Fitting a minibinder to the sulfurtransferase TusE

A tyrosine stands out from a helix of our target, the sulfurtransferase TusE from an unclassified member of the Bacteroidota. Around it lie leucines, an isoleucine and a proline, bordered by arginines and a lysine. We followed an 86-residue minibinder against this surface, and every structure and binding effect we will discuss, however believable, was computed rather than measured.

Here is the target sequence: MPTIKIENRVFEVDDEGFLIRPEIWDKEVARLFAKYDGIEEMNDKHWAVINTIRRNFEEKGNAPKIRDLCKATGLRLREIYELFPLGPARGACRVAGLPKTDGCI

And here is the starting binder: GINLDDFDEDEPYSASELREYLEAALKKKDPEKIDKVLNAIFFMIVANYGTVKELIEQRKEFKKKGMPEIVLEQFDFLIKTKKKNQ

Predicted structure:
């Protein structure tokens, strides 16, 4: 089982780094995964993206479409890349603790 | 011709159509339409060109086709961002 170690915690992840056990996710896990991607501090816009993705997952069982994410947050796609350099799928959805998904475009 | 009021952010326009919409928005100095068309162009670039190599090659092709500098800058942003995360 692949794992990653971030600070003092070890996480089970798939071959693309997505969390295997979604039930362990919380905001501290999100901060650790963001830090692993080079995002040292998450601001209100980062959290707006993460919370939108989590809400969609909890309500519908999947990641939002990227266009729906942009509309819900009021952010352009470029702004999402500025916040999450790995993009909406491998960056934001992974930090939000979702299982691996197909690209969100 | 192109009617800027008909621009639909969710329509999968060709690069040529997006250039025409962008030029119309720039001529009108309409910042909201400029922003919407640039966002659609960014979606197109991300959807079609995934690697640094592809982005560099396609930047050259877009420049040859006369795309405005603000579009070429979107390629530069993505190239820089993807190199930083290699």
């Amino acid at each position: 089982m692949p794992t990653i170690k971030i600070e003092n915690r070890v996480f089970e992840v798939d071959d693309e780094g997505f969390l295997i056990r979604p039930e362990i996710w919380d905001k501290e896990v999100a901060r650790l995964f963001a830090k692993y991607d080079g995002i040292e501090e998450m601001n209100d816009k980062h959290w707006a993206v993460i919370n939108t993705i989590r809400r969609n997952f909890e309500e519908k069982g999947n990641a939002p479409k990227i266009r729906d994410l942009c509309k819900a947050t009021g952010l352009r796609l470029r702004e999402i890349y500025e916040l999450f350099p790995l993009g909406p799928a491998r960056g934001a959805c992974r930090v939000a603790g979702l299982p691996k998904t197909d690209g969100c475009i | 011709g192109i009617n800027l009021d008909d621009f639909d952010e969710d329509e999968p326009y060709s690069a040529s159509e997006l250039r025409e919409y962008l030029e119309a928005a720039l001529k009108k100095k309409d910042p909201e339409k400029i922003d919407k068309v640039l966002n659609a162009i960014f979606f197109m670039i991300v959807a079609n060109y995934g690697t640094v190599k592809e982005l560099i090659e396609q930047r050259k092709e877009f420049k040859k086709k006369g795309m405005p500098e603000i579009v070429l800058e979107q390629f530069d942003f993505l190239i820089k961002t993807k190199k930083k995360n290699q």

At the outset, F42, F43 and V46 on the binder's second helix covered a patch around target L77, while binder N39 hydrogen-bonded to that leucine's backbone. From the fourth helix, binder F77 lay against the tyrosine, target Y81, and against target R78 and E82. Acidic binder residues paired with the target's basic rim. In each round, a script made changes to the best design so far, which we will call the parent.

In the first round, introducing N39W and F77Y was predicted to lower binding sharply. The variant could not be placed reliably on the target, so there were no new contacts to read. Tryptophan could hardly have copied the asparagine's backbone hydrogen bond in the same space, but we could not separate its effect from the tyrosine's. The starting design remained the parent.

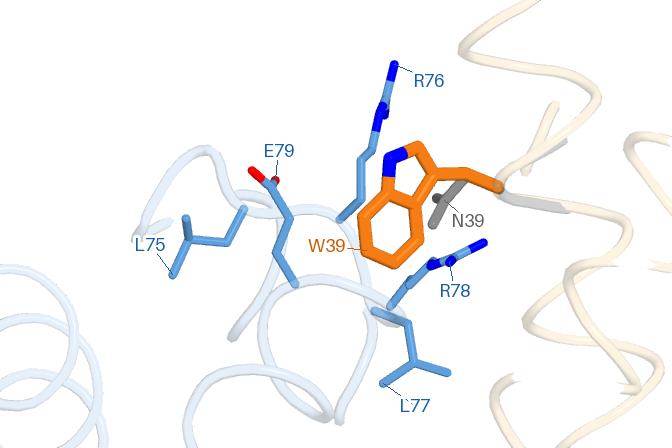
N39W, overlaid on the parent's pose near target R76, L77 and R78, with the old side chain gray, the new one orange and target residues blue. In every panel, a dashed line is a polar contact in that particular model; the description keeps to bonds found in a majority of the models.

In round two, variant A47E was predicted to be affinity-enhancing. The alanine, on the second helix, had made no consistent contact, whereas the glutamate formed a salt bridge with target R67. Putting an acid within reach of that arginine probably explained the gain, and the change was carried forward.

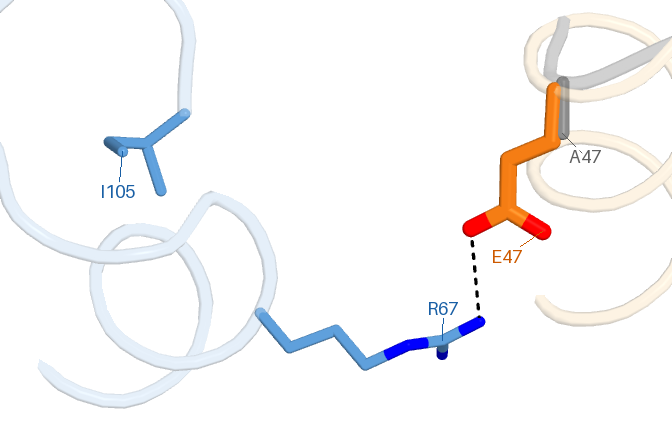
A47E with target R67 and I105.

Under F43I with Q74E, in round three, the modelled interaction was favoured. The smaller isoleucine kept hold of target I66, R67 and L77, giving up C70. On the fourth helix, the glutamine had only grazed target R78, while the glutamate bridged both R76 and R78, taking over from binder D35 and E73. Binder N85 also gained a hydrogen bond to the backbone of target P85. Either change might have supplied the benefit, and both entered the parent.

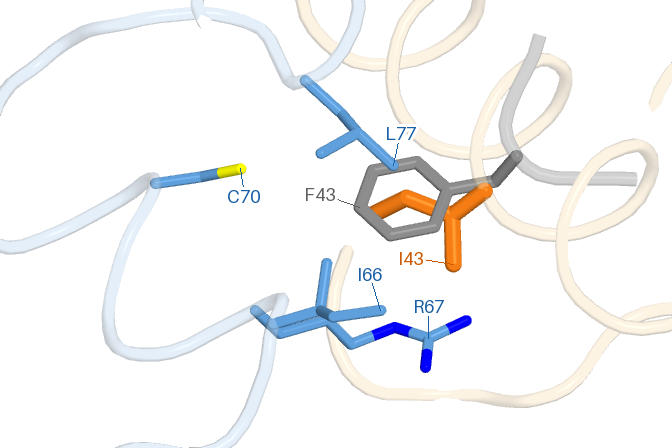
F43I with target I66, R67, C70 and L77.

Relative to that parent, F77H with N85M made the predicted interaction weaker in round four. Histidine, smaller and more polar than phenylalanine, retained target Y81 but let go of R78 and E82. Methionine reached target R90 but gave up the hydrogen bond to P85, and binder F42 slipped off target L77 and Y81. Thinner coverage of the hydrophobic patch was a plausible cause, and the pair was dropped.

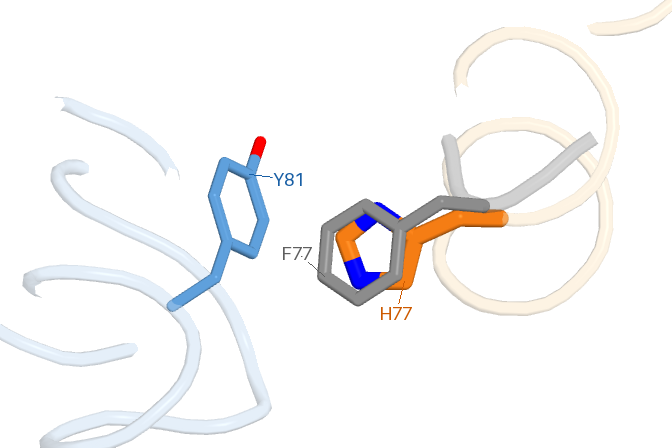
F77H beside target Y81, with the parent overlaid on the variant's pose.

In round five, introducing N39G and E73F was expected to lower binding greatly. Glycine lost the hydrogen bond to the backbone of target L77 and scarcely reached R76. The new phenylalanine only brushed target R78, as the glutamate had. The missing bond, along with glycine's tendency to loosen a helix, offered a likely explanation, although neither change was tested alone. We kept the parent.

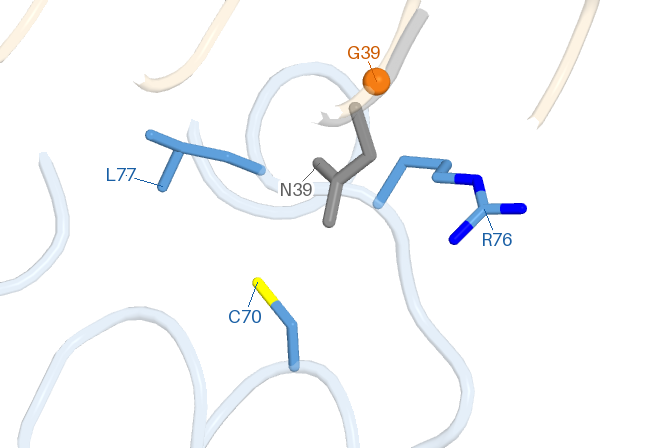
N39G with target C70, R76 and L77.

Round six's variant, F77M, came out as affinity-preserving in the prediction. Methionine still lay against target R78 and Y81, though no longer E82, and some salt bridges around the rim were exchanged. A long, flexible hydrophobic chain could apparently stand in for the ring. With no clear gain, phenylalanine stayed.

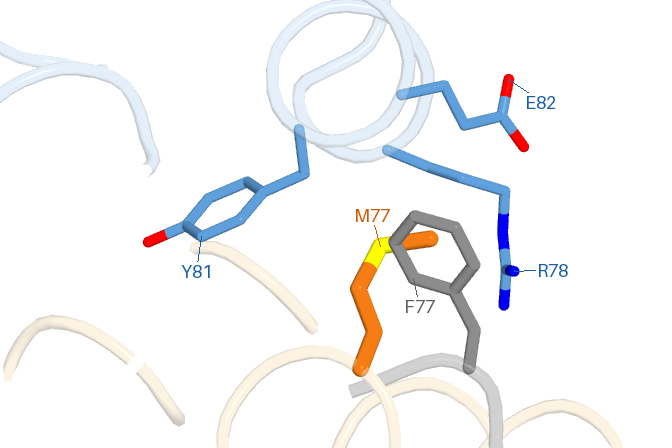
F77M with target R78, Y81 and E82.

Under V46A with F77Y, in round seven, the computed interaction was strongly disfavoured. Valine had rested against target L77 and Y81, whereas alanine only skimmed I66 and L77. Tyrosine kept target R78 and Y81 but lost E82, as the tolerated methionine had. That cast suspicion on a gap left by the valine, though a cost from the tyrosine's hydroxyl remained possible. Neither change was retained.

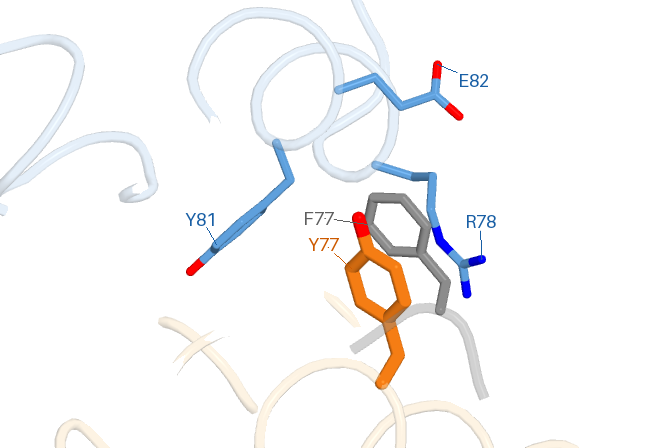
F77Y with target R78, Y81 and E82.

In round eight, F42H with I43L made the predicted interaction much weaker than the parent's. Binder F42 had spanned target L77, R78 and Y81, but histidine held only L77. Next door, leucine kept target I66 and R67 while losing L77. A more polar ring and a differently branched neighbour presumably fitted the patch less snugly, and both were discarded.

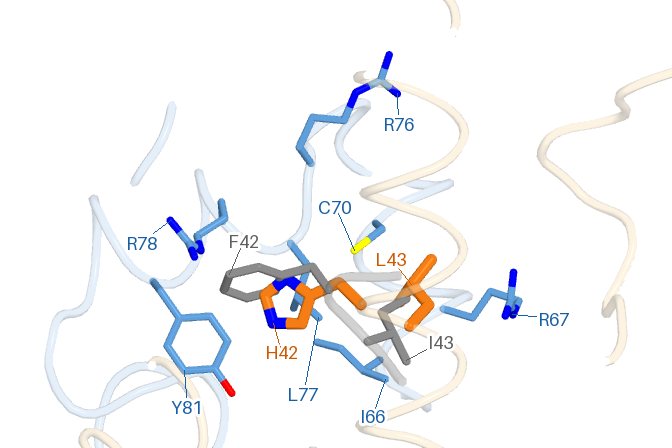
I43L and F42H with target I66, R67, L77, R78 and Y81.

Introducing E9M and L78Q in round nine was predicted to lower binding. In the binder's early loop, methionine moved to target R76, abandoning the glutamate's contact with K71 and its backbone hydrogen bond to R67. On the fourth helix, glutamine turned a faint touch on target Y81 into a hydrogen bond. Meanwhile binder D10 lost its salt bridge to target K71, and binder F42 left target L77 and Y81. The new bond seemingly could not repay those losses, so the parent stood.

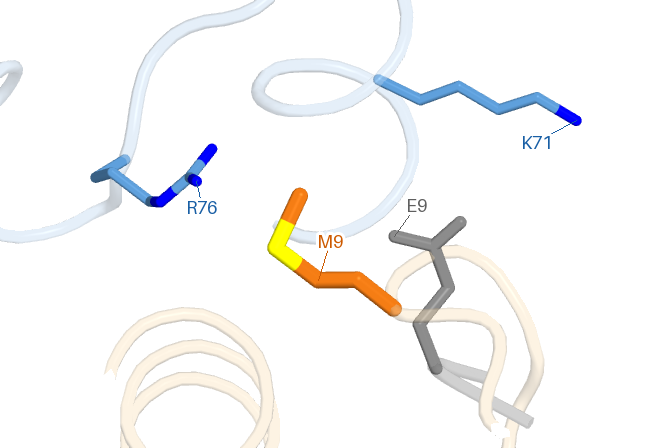
E9M with target K71 and R76.

In round ten, the variant carrying D35L and T81F was computed to be affinity-enhancing. On the second helix, the aspartate had by now only a marginal contact with target R76, and leucine settled against that arginine, whose long stem can accept a nonpolar partner. On the fourth helix, threonine had reached just target P85, while phenylalanine spread across Y81, P85, L86 and G87. Added nonpolar burial was the likely reason, though we could not divide the credit. Both changes joined the parent.

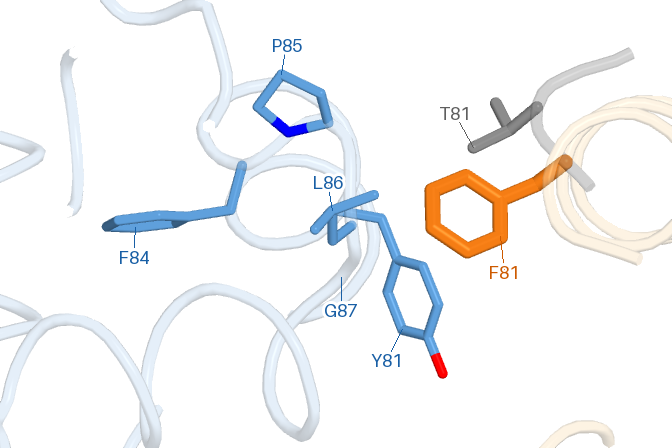
T81F with target Y81, F84, P85, L86 and G87.

Under F77I, in round eleven, the modelled interaction was heavily disfavoured. Isoleucine retained target R78 but lost Y81 and E82. Elsewhere, binder F81 came away from target L86 and G87, and binder L35 from target R76. Since methionine had been tolerated in an earlier parent, greasiness alone appeared insufficient here. A short side chain branched near the backbone probably could not span target R78 and Y81. We kept phenylalanine.

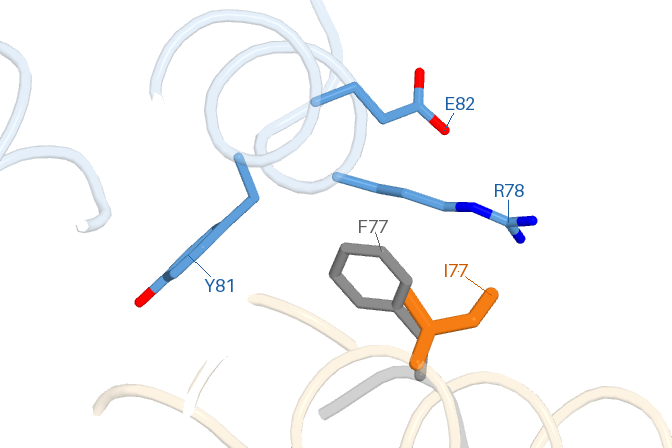
F77I with target R78, Y81 and E82.

In round twelve, E11K made the predicted interaction neither stronger nor weaker. This binder loop position had no lasting contact with the target in either form, which probably explained why reversing its charge mattered so little. The change was not adopted.

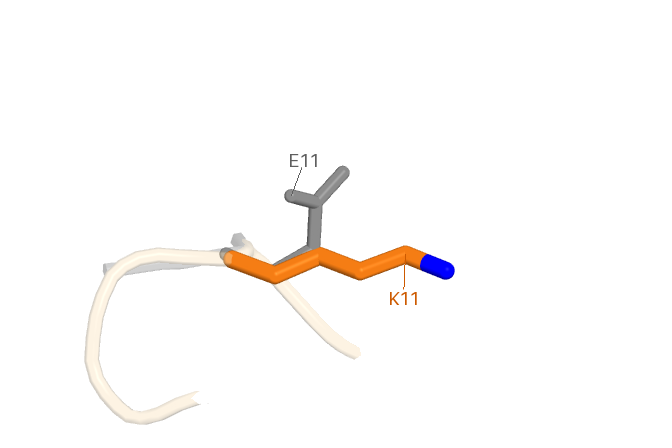
E11K, with no target residue near enough to draw.

Introducing L35Q and F42Y in round thirteen was expected to lower binding substantially. Yet glutamine stayed against target R76 and added a hydrogen bond to it, and tyrosine touched target L77, R78 and Y81 just as phenylalanine had. The contacts did not explain this result. Burying polar groups may have carried a cost, but that was only a guess, and the parent was unchanged.

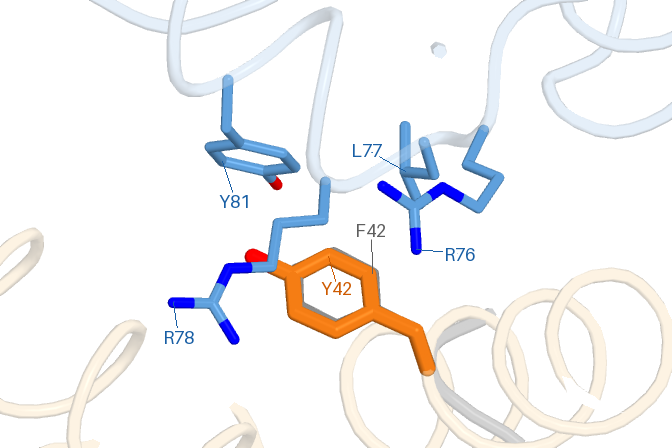
F42Y with target R76, L77, R78 and Y81.

Round fourteen's variant, E73G with L78S, was predicted to be strongly affinity-lowering. No dependable pose emerged. In the parent, binder E73 had only brushed target R78, while binder L78 leaned on target Y81. Glycine and serine both favour helices less than the residues they replaced, so the pair may have unsettled the fourth helix as well as removing a hydrophobic contact. Both were set aside.

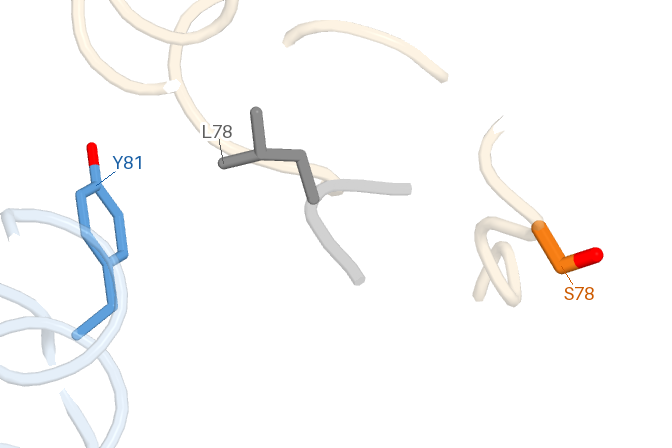
L78S, overlaid on the parent's pose beside target Y81.

Under K27E, in round fifteen, the computed interaction was essentially unaffected. The position lay on the binder's first helix, and neither lysine nor glutamate engaged the target. Binder E9 regained a backbone hydrogen bond to target R67, to no evident benefit, and the lysine stayed.

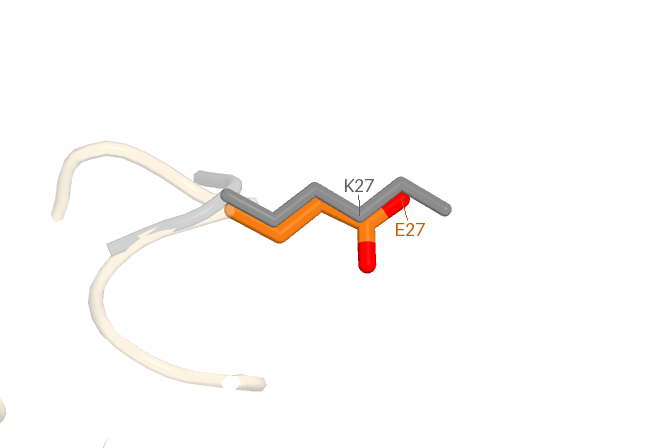
K27E, with no target residue within drawing distance.

In round sixteen, F42W with E74R made the predicted interaction far weaker than the parent's, and the model found no trustworthy placement. Tryptophan may have been too bulky for the space beside target L77 and Y81. Arginine, meanwhile, put a positive charge where glutamate had paired with target R76 and R78. Either could have been responsible, and neither was kept.

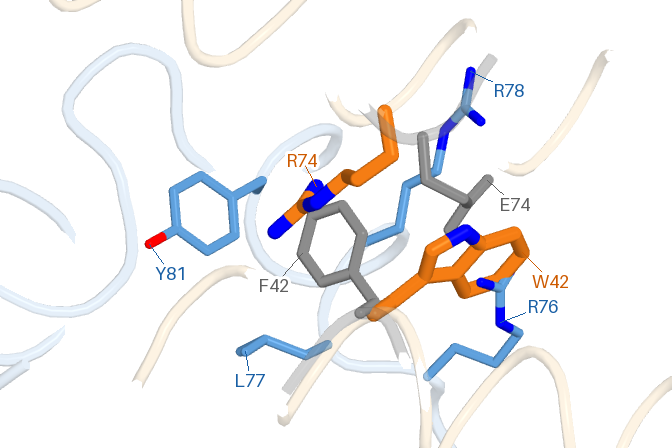
F42W and E74R, overlaid on the parent's pose with target R76, L77, R78 and Y81.

Introducing V71A in round seventeen was predicted to leave binding intact. Although this residue belonged to the binder's fourth helix, neither valine nor alanine made regular contact with the target, so trimming it presumably cost the interface little. The parent was retained.

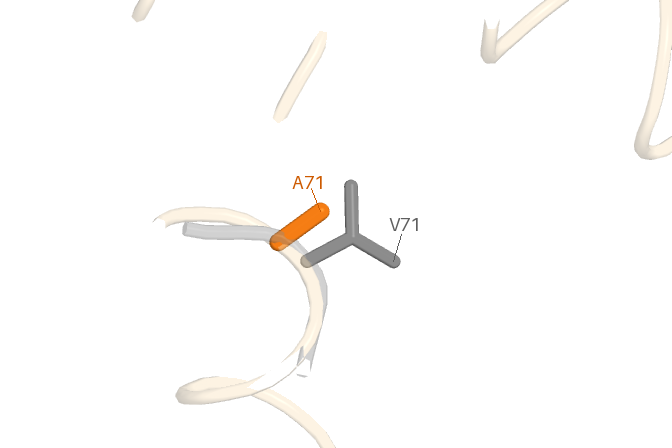
V71A, with no target residue close enough to show.

The best design overall was therefore the one from round ten, carrying D35L, F43I, A47E, Q74E and T81F. It was predicted to bind far better than the start, with a confidently modelled interface.

Here is its sequence: GINLDDFDEDEPYSASELREYLEAALKKKDPEKILKVLNAIFIMIVENYGTVKELIEQRKEFKKKGMPEIVLEEFDFLIKFKKKNQ

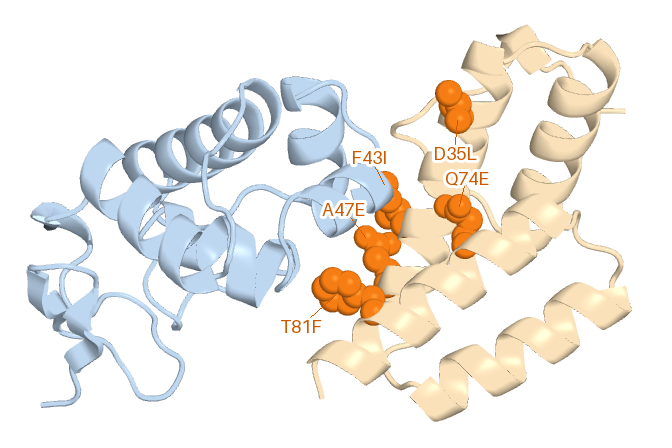
The final complex, with the target pale blue, the binder pale orange and side chains that differ from the start as orange spheres.

So what did this target want? The predictions favoured close hydrophobic coverage of its L77 and Y81, extending to I66 on one side and the P85 loop on the other. On the binder, that meant phenylalanine at 42, isoleucine at 43, valine at 46, leucine at 78 and phenylalanine at 81. Position 77 needed a side chain able to span target R78 and Y81, which phenylalanine and methionine both did. Binder N39 supplied a hydrogen bond to the backbone of target L77, and binder N85 did the same for target P85.

Around the rim, the predictions favoured acids facing the target's basic residues: binder E47 for R67, binder E74 for R76 and R78, and binder D10 for K71, with binder L35 lying against R76.

They argued against isoleucine at binder position 77 and, less certainly because those changes came in pairs, against polar or oversized rings at 42, a smaller residue at 46, replacing N39, a positive charge at 74 and glycine in the contact helices. An extra hydrogen bond was no guarantee of improvement, and the changes tried away from the interface, at 11, 27 and 71, left predicted binding about where it was.